# Exploring a nanobody interface with UPF0102 protein E6K72_04735

The target was UPF0102 protein E6K72_04735, from unclassified Candidatus Eisenbacteria.

Target sequence: MLPSASAGPAPSKGTLMGTGNVRGARGESLAAAWLELAGCAVIGRNVRLGGVEVDLLAREGETRVVVEVKLRGRSDYGGAALAVDHAKRGRLVRAAHALEQSGVPAVRIDVIAIETEADGLTLRHYRNAVTE

Starting nanobody, numbered sequentially along the chain: EVQLVESGGGLVQPGGSLRLSCAASGFTFSSYEMSWVRQAPGKGLEWIGRINTGGSTNYNPSLQSLVTISRDNSKNTLYLQMNSLRAEDTATYYCARIYFGPPPTFYWGQGTTVTVSS

All structures and binding outcomes here were predicted by computer rather than measured.

## 1. Variant S35->F

Here S35->F, in the binder's CDR1, lowered predicted binding. The serine had only grazed target L37, and the variant could not be placed reliably on the target. The ring may have been too bulky for this site. The starting design remained the incumbent.

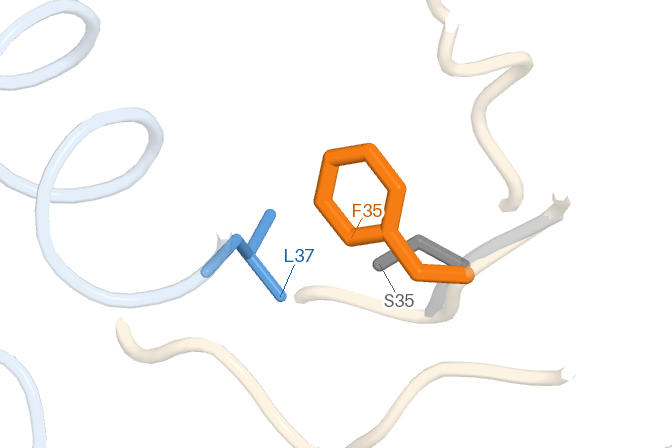
S35->F overlaid on the earlier pose, with the old side chain gray, the new one orange and target L37 blue. Only one of the repeated predictions is pictured each time, with dashes for its possible hydrogen bonds; the text counts only contacts that most of the models share.

## 2. Variant P103->T

According to the model, P103->T in CDR3 likely had no effect on binding, and it was not kept. Proline had rested against target R124 and Y126. Threonine retained only Y126 in a shifted pose, suggesting that this R124 contact was dispensable.

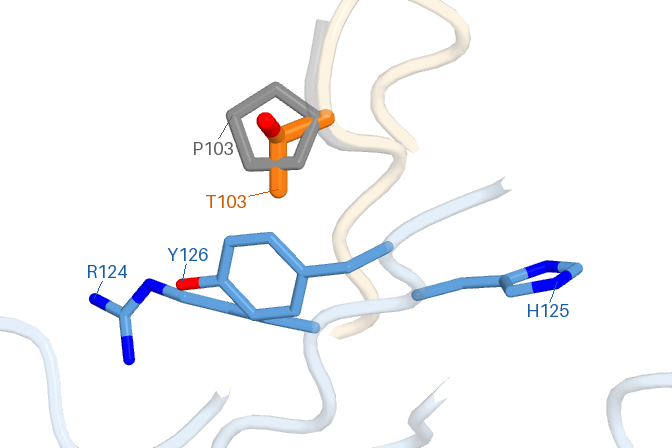
P103->T near target R124, H125 and Y126, with the old binder overlaid on the new pose.

## 3. Variant F100->D and T105->Y

Computationally, the binder carrying F100->D and T105->Y bound less favorably than the incumbent. These CDR3 positions had touched target W34 and R124, respectively, and no dependable pose emerged after the change. Putting a carboxylate beside a tryptophan may have been costly, but either replacement could have been responsible.

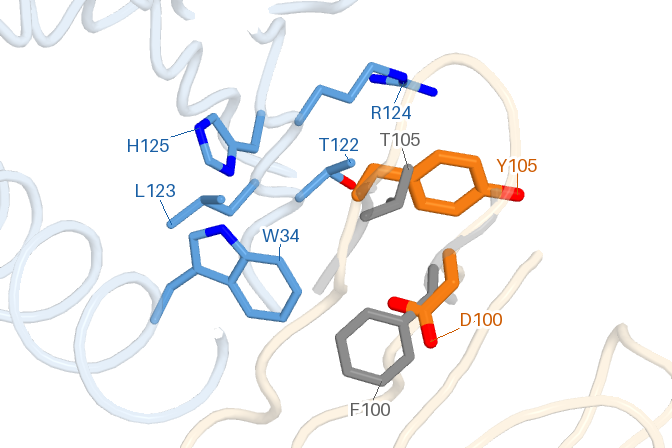
F100->D and T105->Y with target W34 and T122 through H125.

## 4. Variant S35->M and I98->L

Here S35->M with I98->L reduced expected binding. Binder S35 had brushed target L37, while I98 in CDR3 had leaned on target W34. Both replacements were hydrophobic, like these helix residues, but the variant's placement was too uncertain to explain the loss.

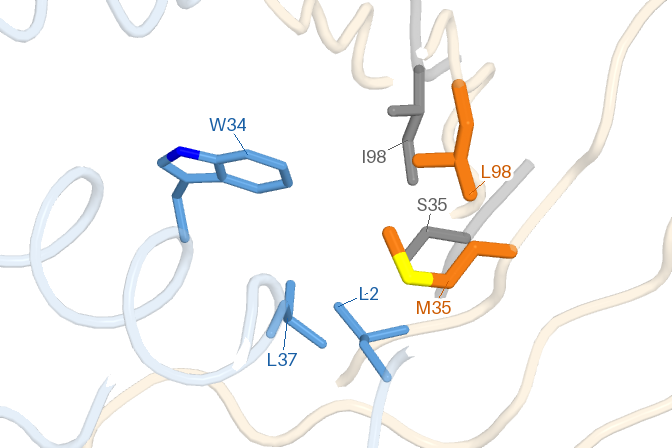
S35->M and I98->L with target L2, W34 and L37.

## 5. Variant F106->P

The model indicated that F106->P in CDR3 likely diminished binding. Phenylalanine had contacted target L30, W34, L37 and L123, and its backbone had hydrogen-bonded to that of L123. The variant had no trustworthy pose. Proline lacks an amide hydrogen and restricts the backbone, so it plausibly disrupted this pairing.

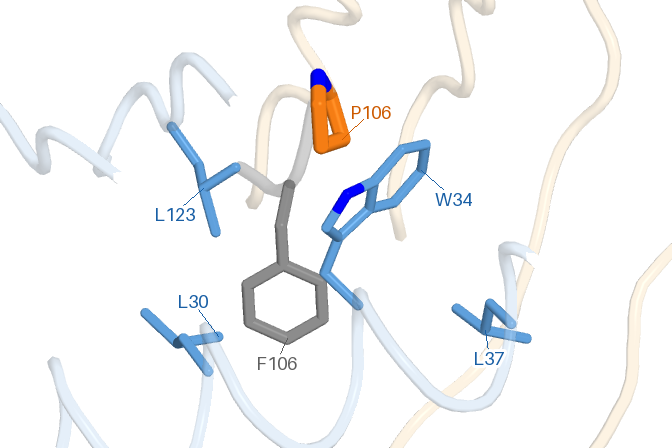
F106->P with target L30, W34, L37 and L123.

## 6. Variant F106->V

Computationally, the binder carrying F106->V bound far more favorably than the incumbent, and took its place. Valine kept target W34 and L123, including the backbone bond, but gave up L30 and L37 as the pose shifted. Its preference for extended backbones may have helped strand pairing, though the contacts alone did not explain so large a gain.

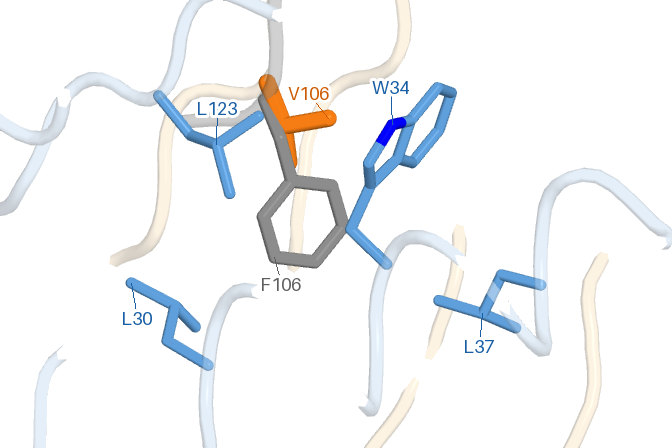
F106->V with target L30, W34, L37 and L123.

## 7. Variant P103->Y

Here P103->Y sharply lowered predicted binding. Both residues lay against target Y126, so the aromatic ring found no new partner, and the pose moved. The contacts offered no clear reason for the drop.

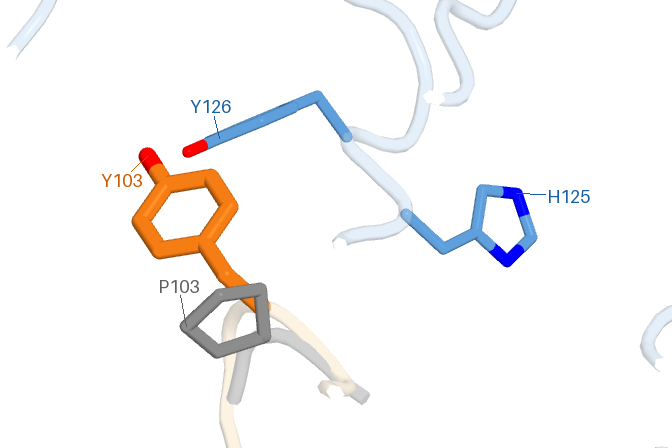
P103->Y beside target H125 and Y126.

## 8. Variant P104->A

By the model's account, P104->A in CDR3 likely enhanced binding, and it joined V106 in the incumbent. Alanine preserved the contact with target W34 and the backbone bond to H125, while losing other contact with H125.

In the adjusted pose, framework Q39 hydrogen-bonded to target R26, and framework L45 exchanged contact with target A33 for a backbone bond to S29. Removing proline's constraint may have allowed this resettling.

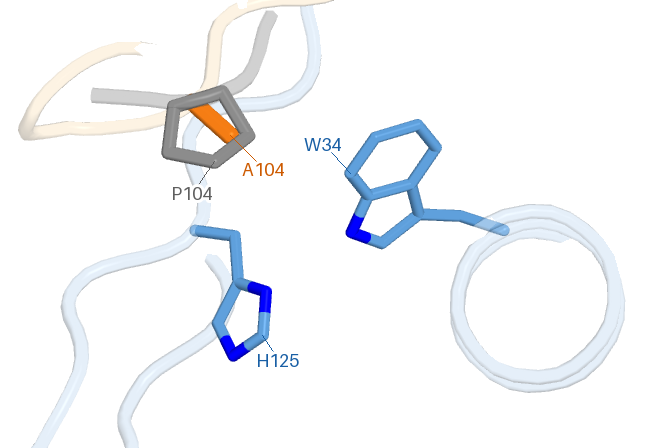
P104->A beside target W34 and H125.

## 9. Variant P103->L

Computationally, the binder carrying P103->L bound much less favorably than the incumbent. Leucine reached target R124 in addition to Y126, but the pose changed: binder L45 regained target A33 and lost its bond to S29. Together with the tyrosine and threonine results, this suggested that position 103 tolerated only compact residues.

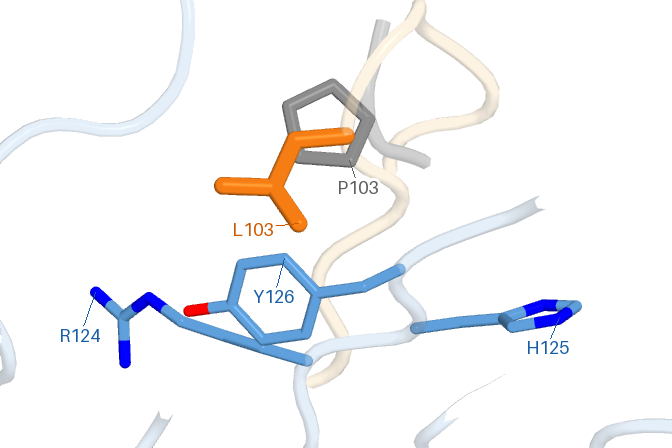
P103->L near target R124, H125 and Y126, with the old binder overlaid on the new pose.

## 10. Variant F100->V and V106->Y

Here F100->V with V106->Y greatly weakened modelled binding. Position 100 lost target W34, whereas Y106 kept valine's contacts and added target L37. Among other shifts, binder R50 bonded to the L37 backbone and binder Q110 left target D119. Losing the ring at 100 or burying a hydroxyl at 106 could each have hurt.

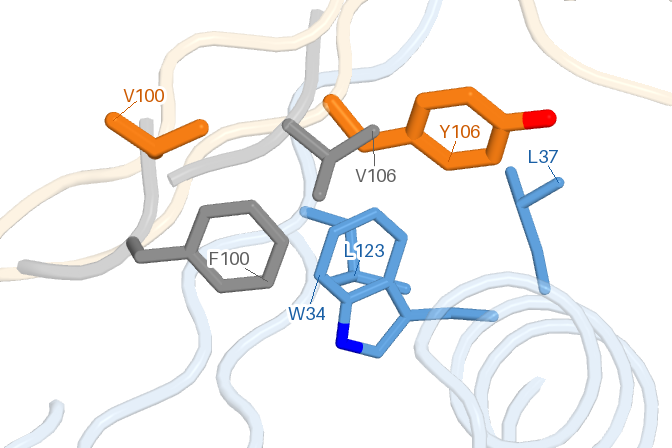
F100->V and V106->Y with target W34, L37 and L123.

## 11. Variant N58->I and V106->W

The model suggested that N58->I with V106->W likely enhanced binding, and both joined A104 in the incumbent. Position 58, in CDR2, had no persistent target contact before or after. Tryptophan retained valine's interactions and added target L30, A33 and L37.

As the pose moved, binder R50 bonded to the target L37 backbone, binder P103 took over from T105 against target R124, and binder Q39 lost its bond to target R26. The broad indole plausibly suited this hydrophobic helix face, but neither replacement was tested alone.

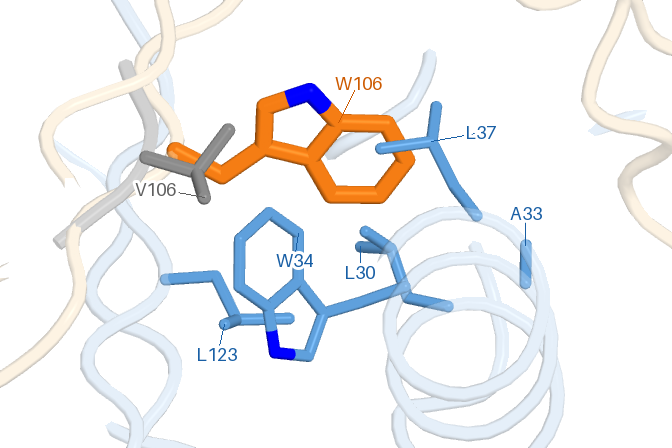
V106->W with target L30, A33, W34, L37 and L123.

## 12. Variant I98->T

Computationally, the binder carrying I98->T bound less well than the incumbent. Threonine still met target W34, and contacts appeared elsewhere with target A38, T122 and R124. These apparently did not compensate for a smaller, more polar neighbor beside the tryptophan.

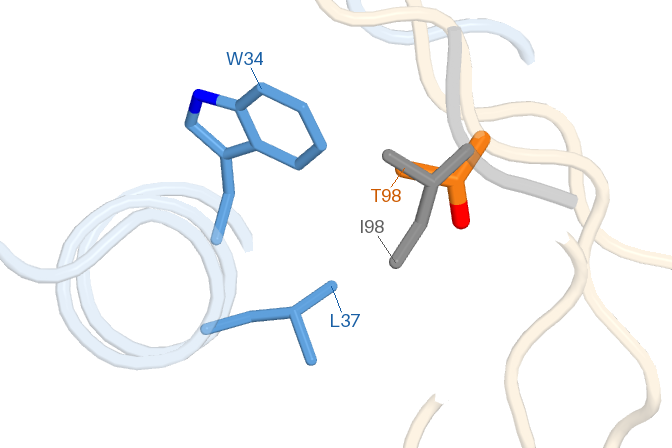
I98->T beside target W34 and L37.

## 13. Variant T105->I and W106->M

Here T105->I with W106->M cut predicted binding substantially. Isoleucine engaged target R124 more fully than threonine had. Methionine kept the backbone bond to target L123 but otherwise touched only W34. Reduced coverage of the helix was a plausible cause, though it was not isolated.

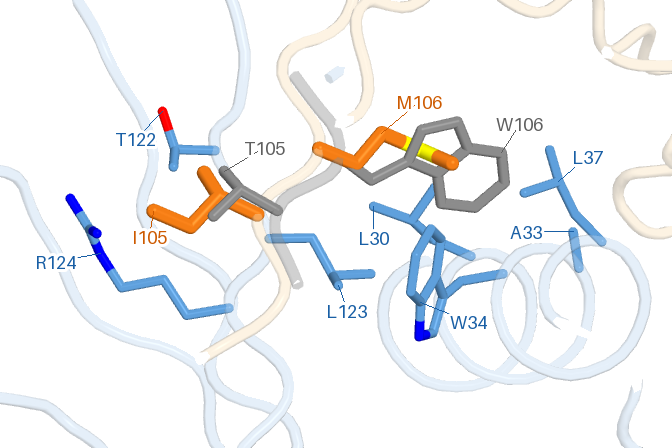
T105->I and W106->M with target L30, A33, W34, L37 and T122 through R124.

## 14. Variant S35->P and Y107->F

According to the model, S35->P with Y107->F likely diminished binding severely. Proline made fuller contact with target L37, while phenylalanine in CDR3, like tyrosine before it, only skimmed the region around target D119 through T122. The contacts left the loss unexplained, although proline may have strained the nanobody's own backbone.

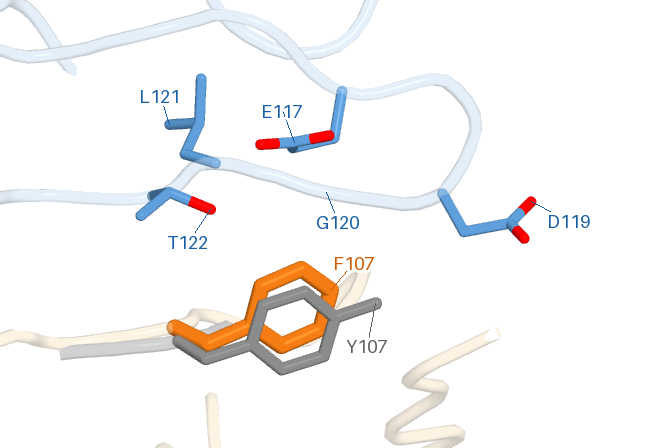
Y107->F near target E117 and D119 through T122.

## 15. Variant Y107->L

Computationally, the binder carrying Y107->L bound comparably to the incumbent, which stayed. Leucine lightly brushed target L121 and T122, as tyrosine had, and binder I98 gained target L37 in a shifted pose. An aromatic ring seemed unnecessary at 107.

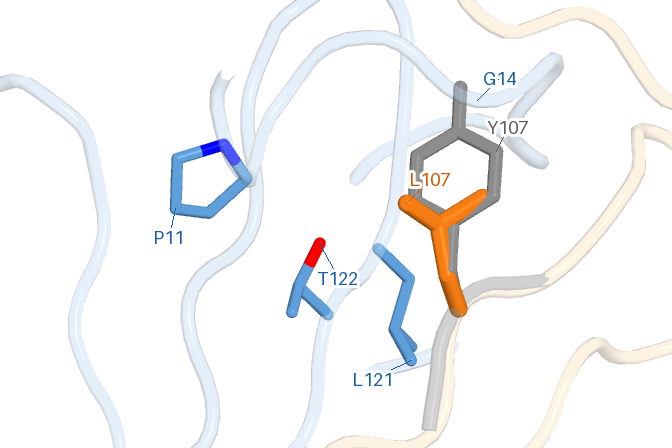
Y107->L with target P11, G14, L121 and T122, with the old binder overlaid on the new pose.

## 16. Variant T105->E and W106->M

Here T105->E with W106->M lowered expected binding. Glutamate turned a glancing contact with target R124 into a salt bridge. Methionine held target W34 and L123 but lost L30, A33 and L37. Both variants containing M106 thus fell short, hinting that neither partner replacement could offset the lost hydrophobic coverage.

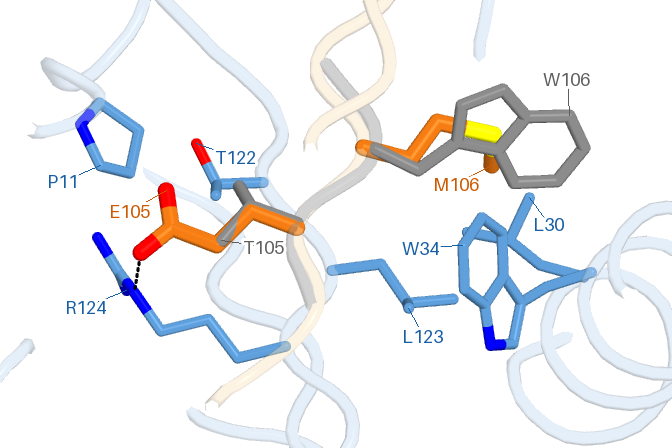
T105->E and W106->M near target L30, W34, L123 and R124, with the old binder overlaid on the new pose.

## 17. Variant R50->M and Y107->E

In the model's view, R50->M with Y107->E likely weakened binding by a wide margin. Methionine in CDR2 stayed against target L37 but could not supply arginine's hydrogen bond to its backbone. Glutamate settled against target T122, and binder W47 lost target E36. The missing bond, or negative charge near target D119, might have contributed.

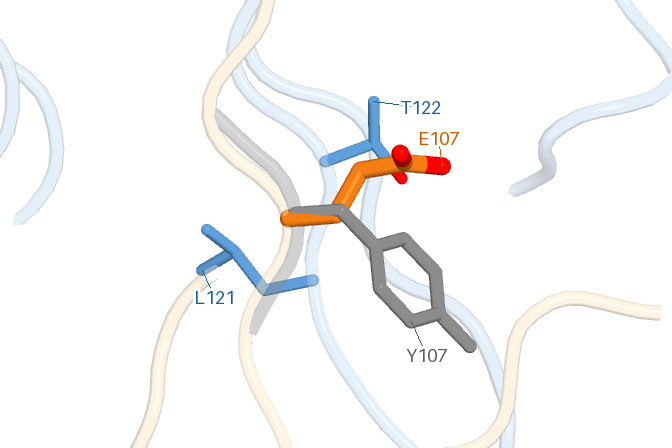
Y107->E near target L121 and T122, with the old binder overlaid on the new pose.

## 18. Variant S35->D

Computationally, the binder carrying S35->D bound far less favorably than the incumbent. Aspartate lost serine's faint contact with target L37. Binder Q39 now engaged target G20 through V22, while binder L45 lost target S29 and L30, and binder W47 lost target E36. A charge beside the hydrophobic patch may have driven this rearrangement.

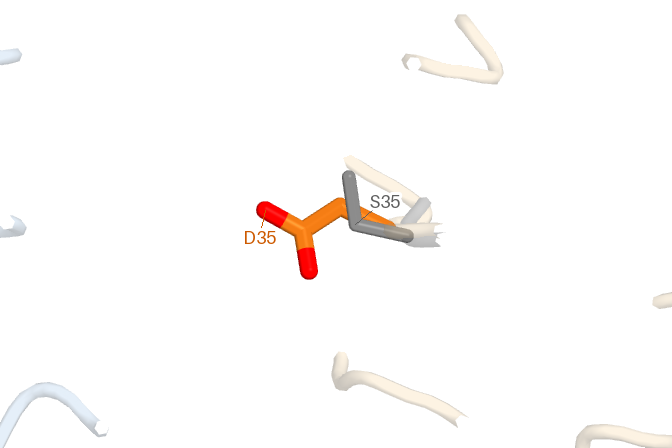
S35->D with the old binder overlaid on the new pose and no target residue near enough to draw.

## The resulting design

The best design carried N58->I, P104->A and V106->W, the last at a position that began as phenylalanine. It was predicted to bind far better than the starting nanobody, with a confidently modelled interface.

Final sequence: EVQLVESGGGLVQPGGSLRLSCAASGFTFSSYEMSWVRQAPGKGLEWIGRINTGGSTIYNPSLQSLVTISRDNSKNTLYLQMNSLRAEDTATYYCARIYFGPPATWYWGQGTTVTVSS

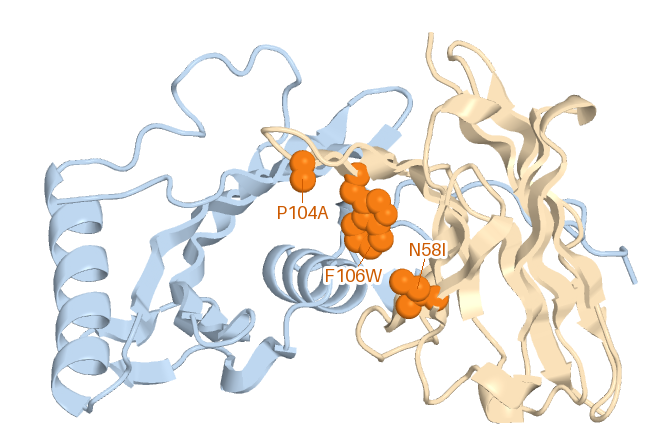
The final complex, with the target pale blue, the binder pale orange and side chains that differ from the start as orange spheres.

## What this target wanted from a binder

The predictions favored pairing with the target's strand while covering its neighboring hydrophobic helix. Binder A104, W106 and W108 made backbone hydrogen bonds to target H125, L123 and L121, respectively. Alanine was preferred to proline at 104. At 106, tryptophan did best, alongside I58, yet valine beat phenylalanine, so size alone was no guide.

Around this core, the predictions favored hydrophobic isoleucine at 98 against target W34 and a compact residue at 103 against target Y126. Binder L45, W47 and R50 lined the helix, with R50 bonding to the target L37 backbone, while framework Y94 bonded to the backbone of target G20 through V22.

The predictions argued against proline at 106, large residues at 103 and threonine at 98. Every variant that replaced binder S35, R50 or F100, or introduced M106, also lost ground, although only S35 among these was changed on its own.